# Reading an Antibody Interface on a DUF6894 Domain

The target is a DUF6894 domain-containing protein from Microvirga, and the binder is an antibody Fv, a paired VH and VL. The surface it covers is mixed. At its center lies an exposed strand, Val13 to Gln19, with the acidic pair Glu15 and Glu16. On one side is a helix that offers Tyr39, Ala42 and Leu43. On the other is a patch of strands and loops that includes Gln9, Phe53, Val55, Phe57 and Val63.

Structures and outcomes here are all computed: models build each complex and predict how well it binds, and nothing is measured.

Binder residues carry the prefix H: (heavy chain) or L: (light chain), and target residues carry none. Numbering runs sequentially along each chain. Each variant is compared with the reference, the best design so far.

Target sequence: MPRFYFAIQGLSVTEELGQIDLPNRTAAHDEALKAARAYRAALSRENMDPAHFAVVFDQRHRVVEVISFREV

Starting design, the first reference: VH: EVQLVESGGGLVQPGGSLRLSCAASGYDIGDQYLHWVRQAPGKGLEWVGMILAALDVIRFNPNFKDRFTISADTSKNTAYLQMNSLRAEDTAVYYCATLSIPKQALDYWGQGTLVTVSS VL: DIQMTQSPSSLSASVGDRVTITCKSSQSIKTLYRKRDALAWYQQKPGKAPKLLIYWASSLESGVPSRFSGSGSGTDFTLTISSLQPEDFATYYCQQSRLDPYTFGQGTKVEIK

Predicted structure:
Amino acid sequence: MPRFYFAIQGLSVTEELGQIDLPNRTAAHDEALKAARAYRAALSRENMDPAHFAVVFDQRHRVVEVISFREV
Amino acid sequence: EVQLVESGGGLVQPGGSLRLSCAASGYDIGDQYLHWVRQAPGKGLEWVGMILAALDVIRFNPNFKDRFTISADTSKNTAYLQMNSLRAEDTAVYYCATLSIPKQALDYWGQGTLVTVSS
Amino acid sequence: DIQMTQSPSSLSASVGDRVTITCKSSQSIKTLYRKRDALAWYQQKPGKAPKLLIYWASSLESGVPSRFSGSGSGTDFTLTISSLQPEDFATYYCQQSRLDPYTFGQGTKVEIK
């Protein structure tokens, strides 16, 4: 099963979110949406700027999915 | 295997400009968090900024953002650091390095290129 | 900015000695969601680029000898070399990657006694 790497990209931050073996990009996109929602909730609890993206990399470290927090 | 090679350093007068290059091999530089870090002679390390070209994301140490710009040309697999209005305190070895997402750390470094700003 | 303060600035040691270097951050460097310490240790020899030793405060980089270890959490971190070897004479830097600007400690030079 291919491995995907997840990160948050903000205005002044990059945060590693983990890596997960998932069957395909559609599954990786769904996981990125869940991570983005959870991270956005954490930002709200800390009264921090919500202008962030969830970024998914494949096992060759290519960007394959990008989710703006505006779309969550 | 990942390799990063900096070039473009040299001697420049105060107020001058230089463009440094970071040529990558082993992966696509556009998909990497590419960072610039400098080290003045006999001094410590100072973060300059970063680019993730696939997303047009550029972040700077505030000390440099008005004088330095970072760009990439993915067709040449090369990142650039444009330095303007150079000062003597900009004298340093300039490194490019990649951030490993799983490690949250700079795992691959080039060998550096020396910039000397002197009258 | 998050300031990183290393101690000591330099030390002299013999082969076989246990060496301890400390690094303190001016604020917590735990990441927002994962609550992990975004702290790395680098080794640098004269004329060479820094080399990653430790990431996430305590995880050993591939190919780095097991005599190197990292510990600490929050704001207080330690690099330990359990039995110093001739190739370990170098300068060591801690670095935080929690927030821009990424910042390094001032370095600790380890010299042969």

In the starting model, the heavy chain covers the strand-and-loop patch, and L:CDR-L1 lies between the helix and the acidic strand.

## 1. H:p.Tyr33Trp and H:p.Leu99Trp

This variant places tryptophan at two heavy-chain positions, one in CDR-H1 and one in CDR-H3. It scores far below the reference, which stays as it is.

In the reference, H:Tyr33 hydrogen-bonds to Gln9 and packs against Gln9, Thr14 and Phe57, while H:Leu99 packs against Thr14. In the variant, the model settles on no reliable placement for either tryptophan. The larger side chains may not fit the space the originals occupy, but the two changes come together and cannot be judged separately.

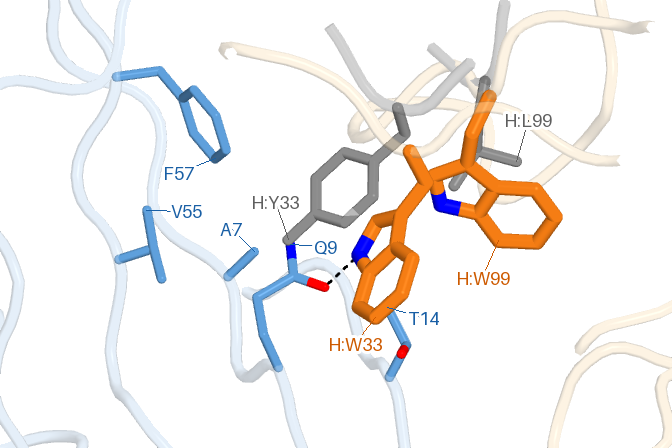
Close-up of H:p.Tyr33Trp and H:p.Leu99Trp near Gln9, Thr14 and Phe57, with the old side chains gray, the new ones orange and the target's residues blue. Throughout, dashed lines are the polar contacts of just the one model drawn; the description keeps to bonds found in a majority of the models.

## 2. L:p.Leu32Val

This single change trims a nonpolar side chain in CDR-L1. It is computed to be favorable, and the variant becomes the reference.

L:Leu32 packs against Tyr39, Ala42, Leu43 and Met48, and its backbone hydrogen-bonds to Glu15. L:Val32 keeps the backbone bond but touches only Tyr39 and Leu43. Nearby, L:Tyr33 gains Ala35 and L:Arg34 gains Gly18, while L:Arg34 loses its hydrogen bonds to Glu15 and to the backbone of Leu17. Contacts are both gained and lost, so they do not explain the result.

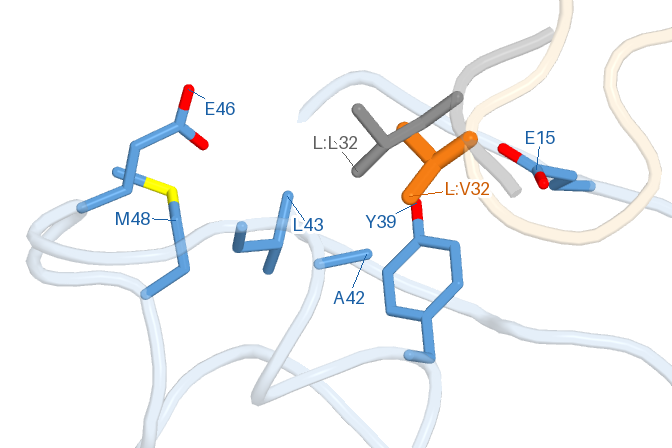
Close-up of L:p.Leu32Val beside Glu15, Tyr39, Ala42, Leu43 and Met48.

## 3. H:p.Ser100Asn and L:p.Asp100Leu

One change falls in CDR-H3 and the other in CDR-L3, where a charged residue becomes nonpolar. Together they are predicted to strengthen binding, and the variant becomes the reference.

Neither H:Ser100 nor H:Asn100 holds a steady contact with the target. L:Asp100 packs against Ser12 and shares a backbone-to-backbone hydrogen bond with it, and L:Leu100 does the same. The differences lie elsewhere: H:Leu55 now reaches Val63, H:Val57 reaches Phe53, and H:Arg59 trades its contacts with Ser12 and Val13 for a hydrogen bond to the backbone of Gly10. Removing a negative charge from the edge of the interface may help, but this variant does not isolate that effect.

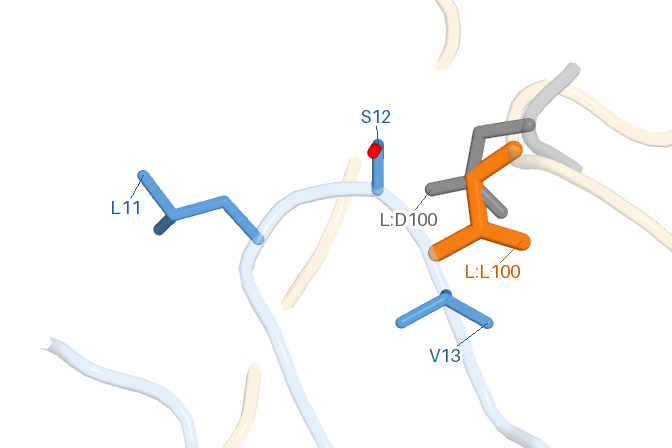
Close-up of L:p.Asp100Leu beside Leu11, Ser12 and Val13.

## 4. H:p.Gln104Asn and L:p.Val32Leu

The first change shortens a polar side chain in CDR-H3, and the second returns leucine to CDR-L1. The pair scores far below the reference, which is kept.

The side chain of H:Gln104 hydrogen-bonds to the backbone of Thr14 and Glu16. H:Asn104 carries the same amide group on a shorter side chain and makes only faint contact with Thr14. L:Leu32, meanwhile, keeps all the contacts of L:Val32 and adds Glu46. The lost hydrogen bonds are a plausible reason for the drop, though the pairing leaves that unproven.

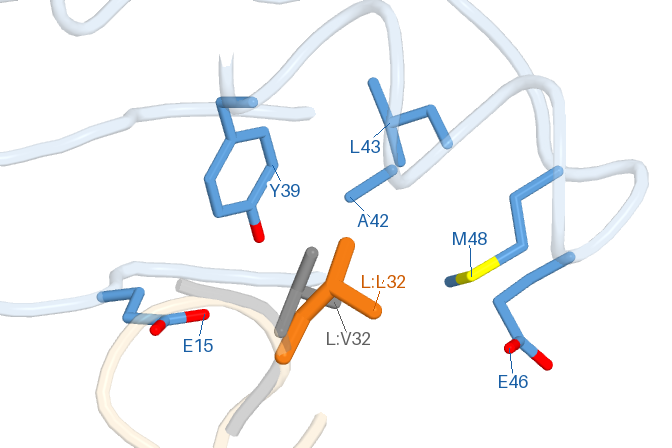
Close-up of L:p.Val32Leu beside Glu15, Tyr39, Ala42, Leu43 and Glu46.

## 5. H:p.Val57Asn

This single change puts a polar amide in place of a nonpolar side chain in CDR-H2. It is predicted to weaken binding greatly, so the reference stands.

H:Val57 packs against Gln9 and Phe53. H:Asn57 keeps Gln9 but loses Phe53, even as H:Ala54 gains contact with Val63. A polar side chain is probably a poorer partner for the aromatic Phe53 than valine is.

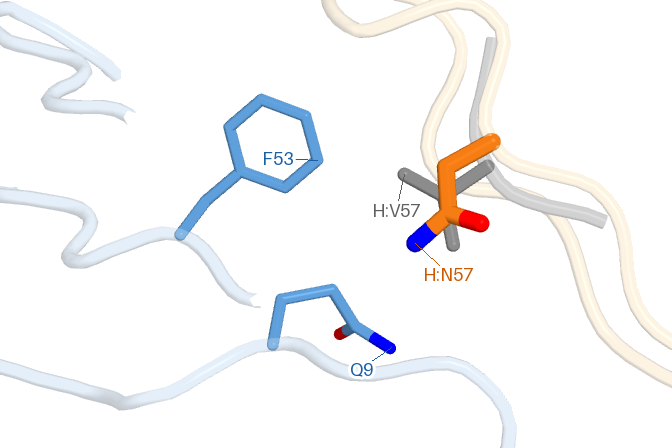
Close-up of H:p.Val57Asn beside Gln9 and Phe53.

## 6. H:p.Leu55Tyr and L:p.Tyr33Ala

Here CDR-H2 gains an aromatic ring and CDR-L1 loses one. The variant is computed to be highly unfavorable, and the reference does not change.

H:Leu55 packs against Phe53, Val55, Val63 and Val66, whereas H:Tyr55 keeps only the two valines at 63 and 66. L:Tyr33 packs against Leu17, Ala35, Ala38 and Tyr39. L:Ala33 keeps Tyr39 and the backbone hydrogen bond to Glu15, but nothing else. Both positions lose nonpolar contact, which may account for the result without showing which loss matters more.

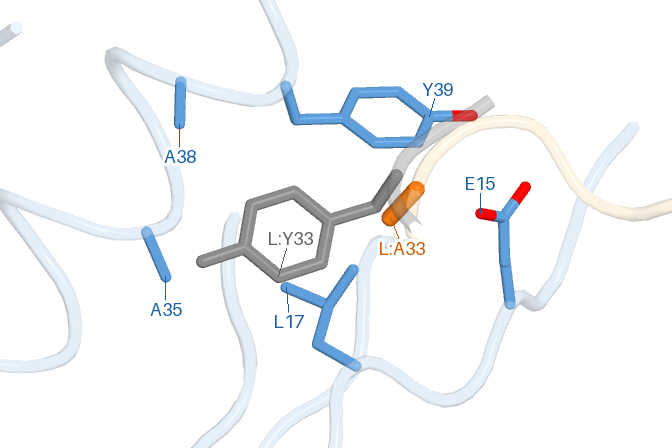
Close-up of L:p.Tyr33Ala beside Glu15, Leu17, Ala35, Ala38 and Tyr39.

## 7. H:p.Ile101Val and L:p.Arg34Ser

The first change shortens a nonpolar side chain in CDR-H3, and the second removes a positive charge from CDR-L1. The variant scores below the reference, which is retained.

H:Ile101 packs against Ala7 and Glu16, while H:Val101 exchanges Ala7 for Phe57. L:Arg34 forms a salt bridge with Glu16 and packs against Glu16, Leu17 and Gly18, but L:Ser34 only grazes Glu15 and Glu16. Losing the charge pairing is a likely contributor, though the change at H:101 could contribute too.

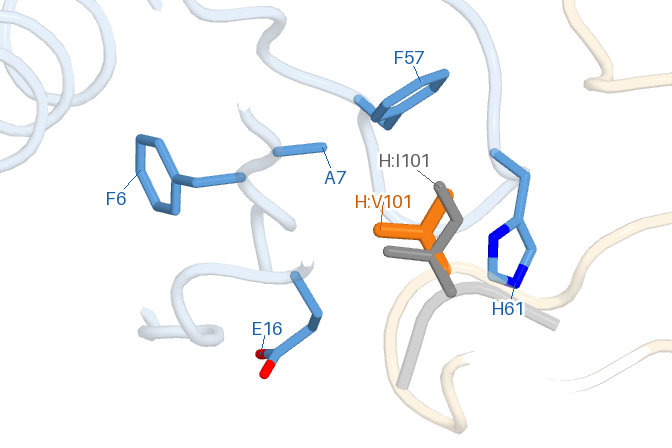
Close-up of H:p.Ile101Val beside Ala7, Glu16 and Phe57.

## 8. L:p.Leu99Tyr and L:p.Leu100Val

Two neighboring residues in CDR-L3 change together. The variant scores far below the reference, which remains in place.

L:Leu99 makes slight contact with Ser12 and Val13, and L:Tyr99 packs more firmly against Val13. L:Val100 keeps both the packing and the backbone hydrogen bond that L:Leu100 has with Ser12. The contacts lost are on the heavy chain: H:Asp31 with the backbone of Val63, H:Leu55 with Val63, and H:Ile101 with Ala7. Nothing at the changed positions themselves explains so large a drop.

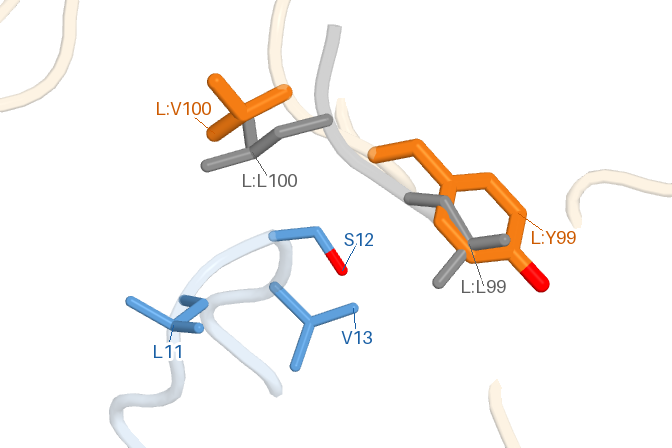
Close-up of L:p.Leu99Tyr and L:p.Leu100Val beside Leu11, Ser12 and Val13.

## 9. L:p.Ser97Asp

This single change adds a negative charge in CDR-L3. The variant scores level with the reference, which is not replaced.

Both L:Ser97 and L:Asp97 make only marginal contact with Thr14. Elsewhere, L:Tyr33 loses Ala38. A position with so little contact probably has little influence on the interface.

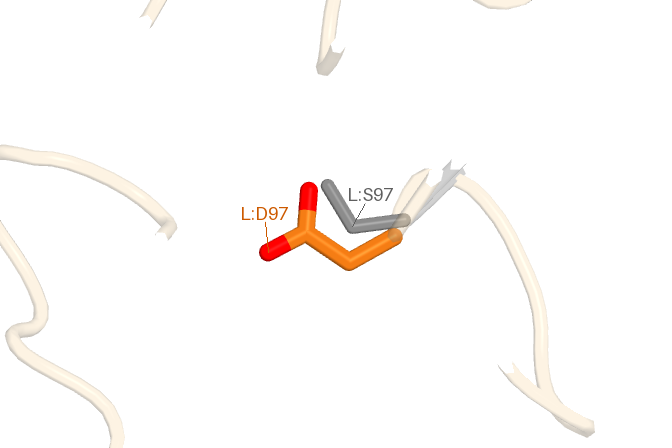
Close-up of L:p.Ser97Asp, where no target residue is close enough to be drawn.

## 10. L:p.Arg34Thr

This change tests L:34 in CDR-L1 on its own, replacing arginine with a small, uncharged residue. It is predicted to weaken binding, and the reference holds.

L:Arg34 pairs with Glu16 through a salt bridge and packs against Glu16, Leu17 and Gly18. L:Thr34 keeps only the contact with Leu17. H:Asp31 also loses its hydrogen bond to the backbone of Val63. Because threonine cannot neutralize the acidic Glu16, the missing charge is the most likely cause.

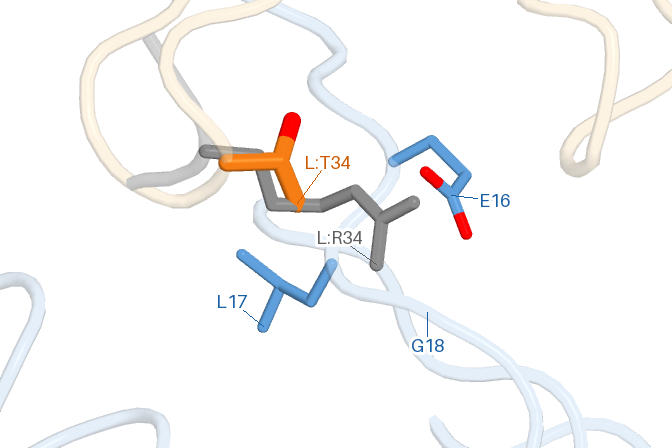
Close-up of L:p.Arg34Thr beside Glu16, Leu17 and Gly18.

## 11. H:p.Ala54Lys and L:p.Val32Leu

A long, positively charged side chain enters CDR-H2 while leucine returns to CDR-L1. The variant scores above the reference and replaces it.

H:Ala54 hardly meets Val63, whereas H:Lys54 packs against it. L:Leu32 keeps the contacts of L:Val32 and adds Glu46 and Met48. Elsewhere, H:Arg59 gains a hydrogen bond to His52 and H:Pro102 gains His61, while H:Leu55 loses Val63. Greater side-chain reach at both positions may help, but the credit cannot be divided between them.

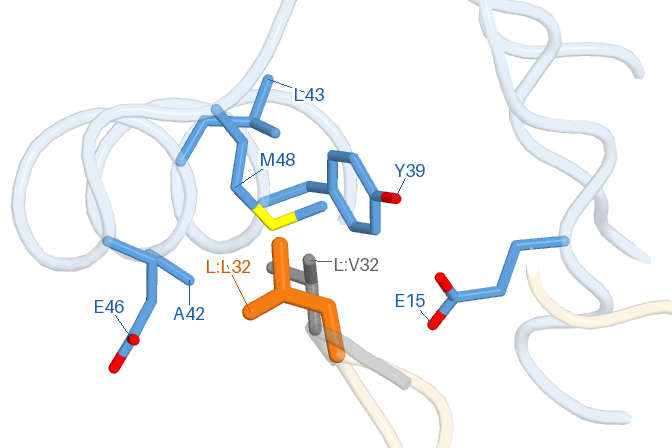
Close-up of L:p.Val32Leu beside Tyr39, Ala42, Leu43, Glu46 and Met48.

## 12. L:p.Thr31Asn

This single change swaps one small polar residue for another in CDR-L1. It is computed to be highly unfavorable, so the reference is unchanged.

Both L:Thr31 and L:Asn31 pack against Glu15. Around them, L:Arg34 loses Gly18, while H:Arg59 gains Leu11 and L:Tyr33 gains Ala38. These contacts do not explain the size of the drop.

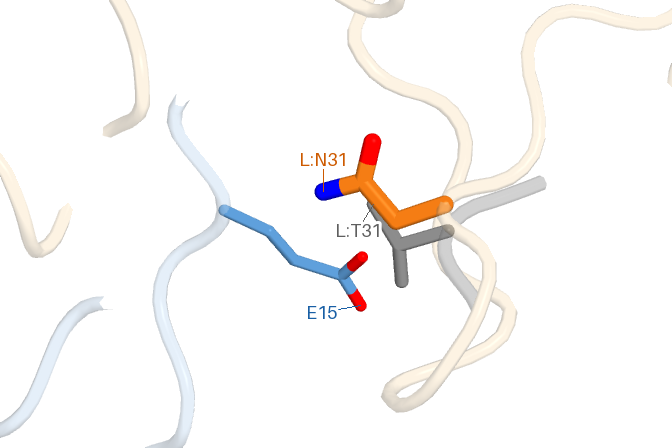
Close-up of L:p.Thr31Asn beside Glu15.

## 13. H:p.Pro102Ser and L:p.Leu32Ile

A nonpolar residue in CDR-H3 becomes polar, and leucine in CDR-L1 becomes its isomer. The variant is predicted to weaken binding, and the reference is kept.

H:Pro102 packs against Tyr5 and His61, but H:Ser102 keeps only Tyr5. L:Ile32 holds Tyr39, Ala42 and Met48 while losing Leu43 and Glu46. L:Arg98 also loses its salt bridge with Glu15. Reduced packing at both changed positions is consistent with the result, but neither can be singled out.

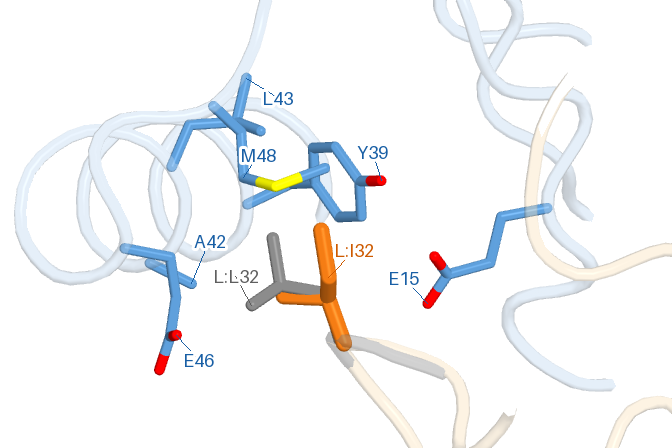
Close-up of L:p.Leu32Ile beside Tyr39, Ala42, Leu43, Glu46 and Met48.

## 14. L:p.Leu32Ile and L:p.Arg34Ser

Both changes lie in CDR-L1, two residues apart. The variant scores below the reference, which stays.

L:Ile32 packs only against Tyr39 and Met48. L:Ser34 gains a backbone hydrogen bond to Glu15 but loses the salt bridge with Glu16 and the packing around it. One added backbone bond probably does not make up for the lost charge pairing, although the change at L:32 may also play a part.

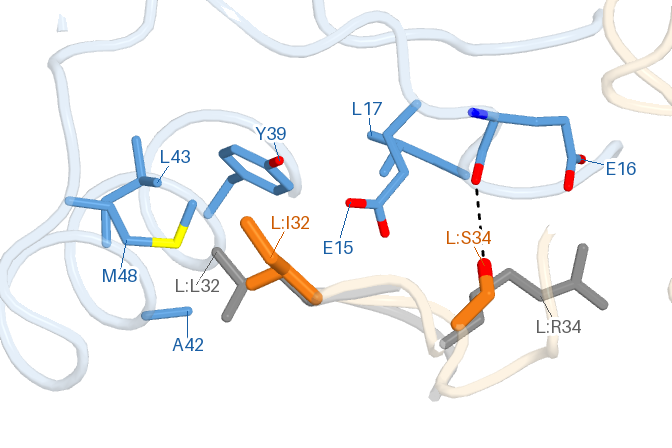
Close-up of L:p.Leu32Ile and L:p.Arg34Ser beside Glu15, Glu16, Leu17, Tyr39 and Met48.

## 15. L:p.Leu32Ile and L:p.Arg34Asn

The same isoleucine now accompanies asparagine, which is polar but uncharged. This variant is computed to be unfavorable, and the reference stands.

L:Ile32 keeps Tyr39 and Ala42 only. The side chain of L:Asn34 hydrogen-bonds to the backbone of Leu17 but no longer engages Glu16. Polarity without positive charge seems not to suffice here, with the same caution about L:32.

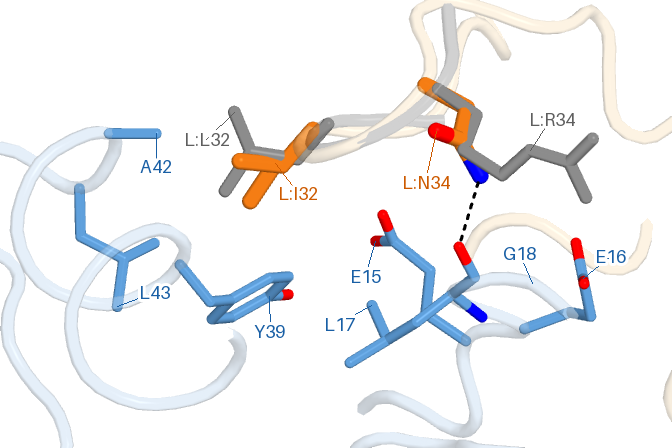
Close-up of L:p.Leu32Ile and L:p.Arg34Asn beside Glu15, Glu16, Leu17, Tyr39 and Ala42.

## The final design

The best design overall is the variant from section 11. It differs from the start by H:p.Ala54Lys, H:p.Ser100Asn and L:p.Asp100Leu, with L:32 back to leucine, and it scores far above the starting design.

Final design: VH: EVQLVESGGGLVQPGGSLRLSCAASGYDIGDQYLHWVRQAPGKGLEWVGMILAKLDVIRFNPNFKDRFTISADTSKNTAYLQMNSLRAEDTAVYYCATLNIPKQALDYWGQGTLVTVSS VL: DIQMTQSPSSLSASVGDRVTITCKSSQSIKTLYRKRDALAWYQQKPGKAPKLLIYWASSLESGVPSRFSGSGSGTDFTLTISSLQPEDFATYYCQQSRLLPYTFGQGTKVEIK

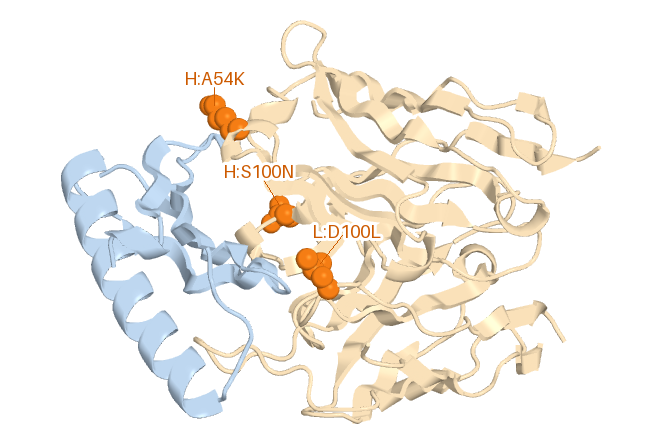
The whole final complex, with the target pale blue, the binder pale orange and the side chains that differ from the start shown as orange spheres.

## What this target wants from a binder

The clearest lesson is at L:34. The predictions favor arginine facing Glu16: threonine alone scores lower, and serine and asparagine do so in combination. At H:57, they favor a nonpolar side chain near Gln9 and Phe53, since asparagine alone costs a great deal. L:Thr31 is also best left alone, although its contacts do not say why.

At L:32, facing the helix, a nonpolar side chain suits the site. Leucine and valine both appear in favored designs, so their order is unsettled, and isoleucine is tested only alongside other changes.

Other lessons are more tentative because changes came together. The predictions favor keeping H:Tyr33, H:Leu55, H:Leu99, H:Ile101, H:Pro102, H:Gln104 and L:Tyr33. Lysine at H:54 and leucine at L:100 belong to favored combinations, but neither is proven alone. L:Ser97 appears tolerant.

What to avoid, then, is losing the positive charge opposite Glu16, placing a polar side chain against Phe53, and assuming that a larger aromatic residue will find room.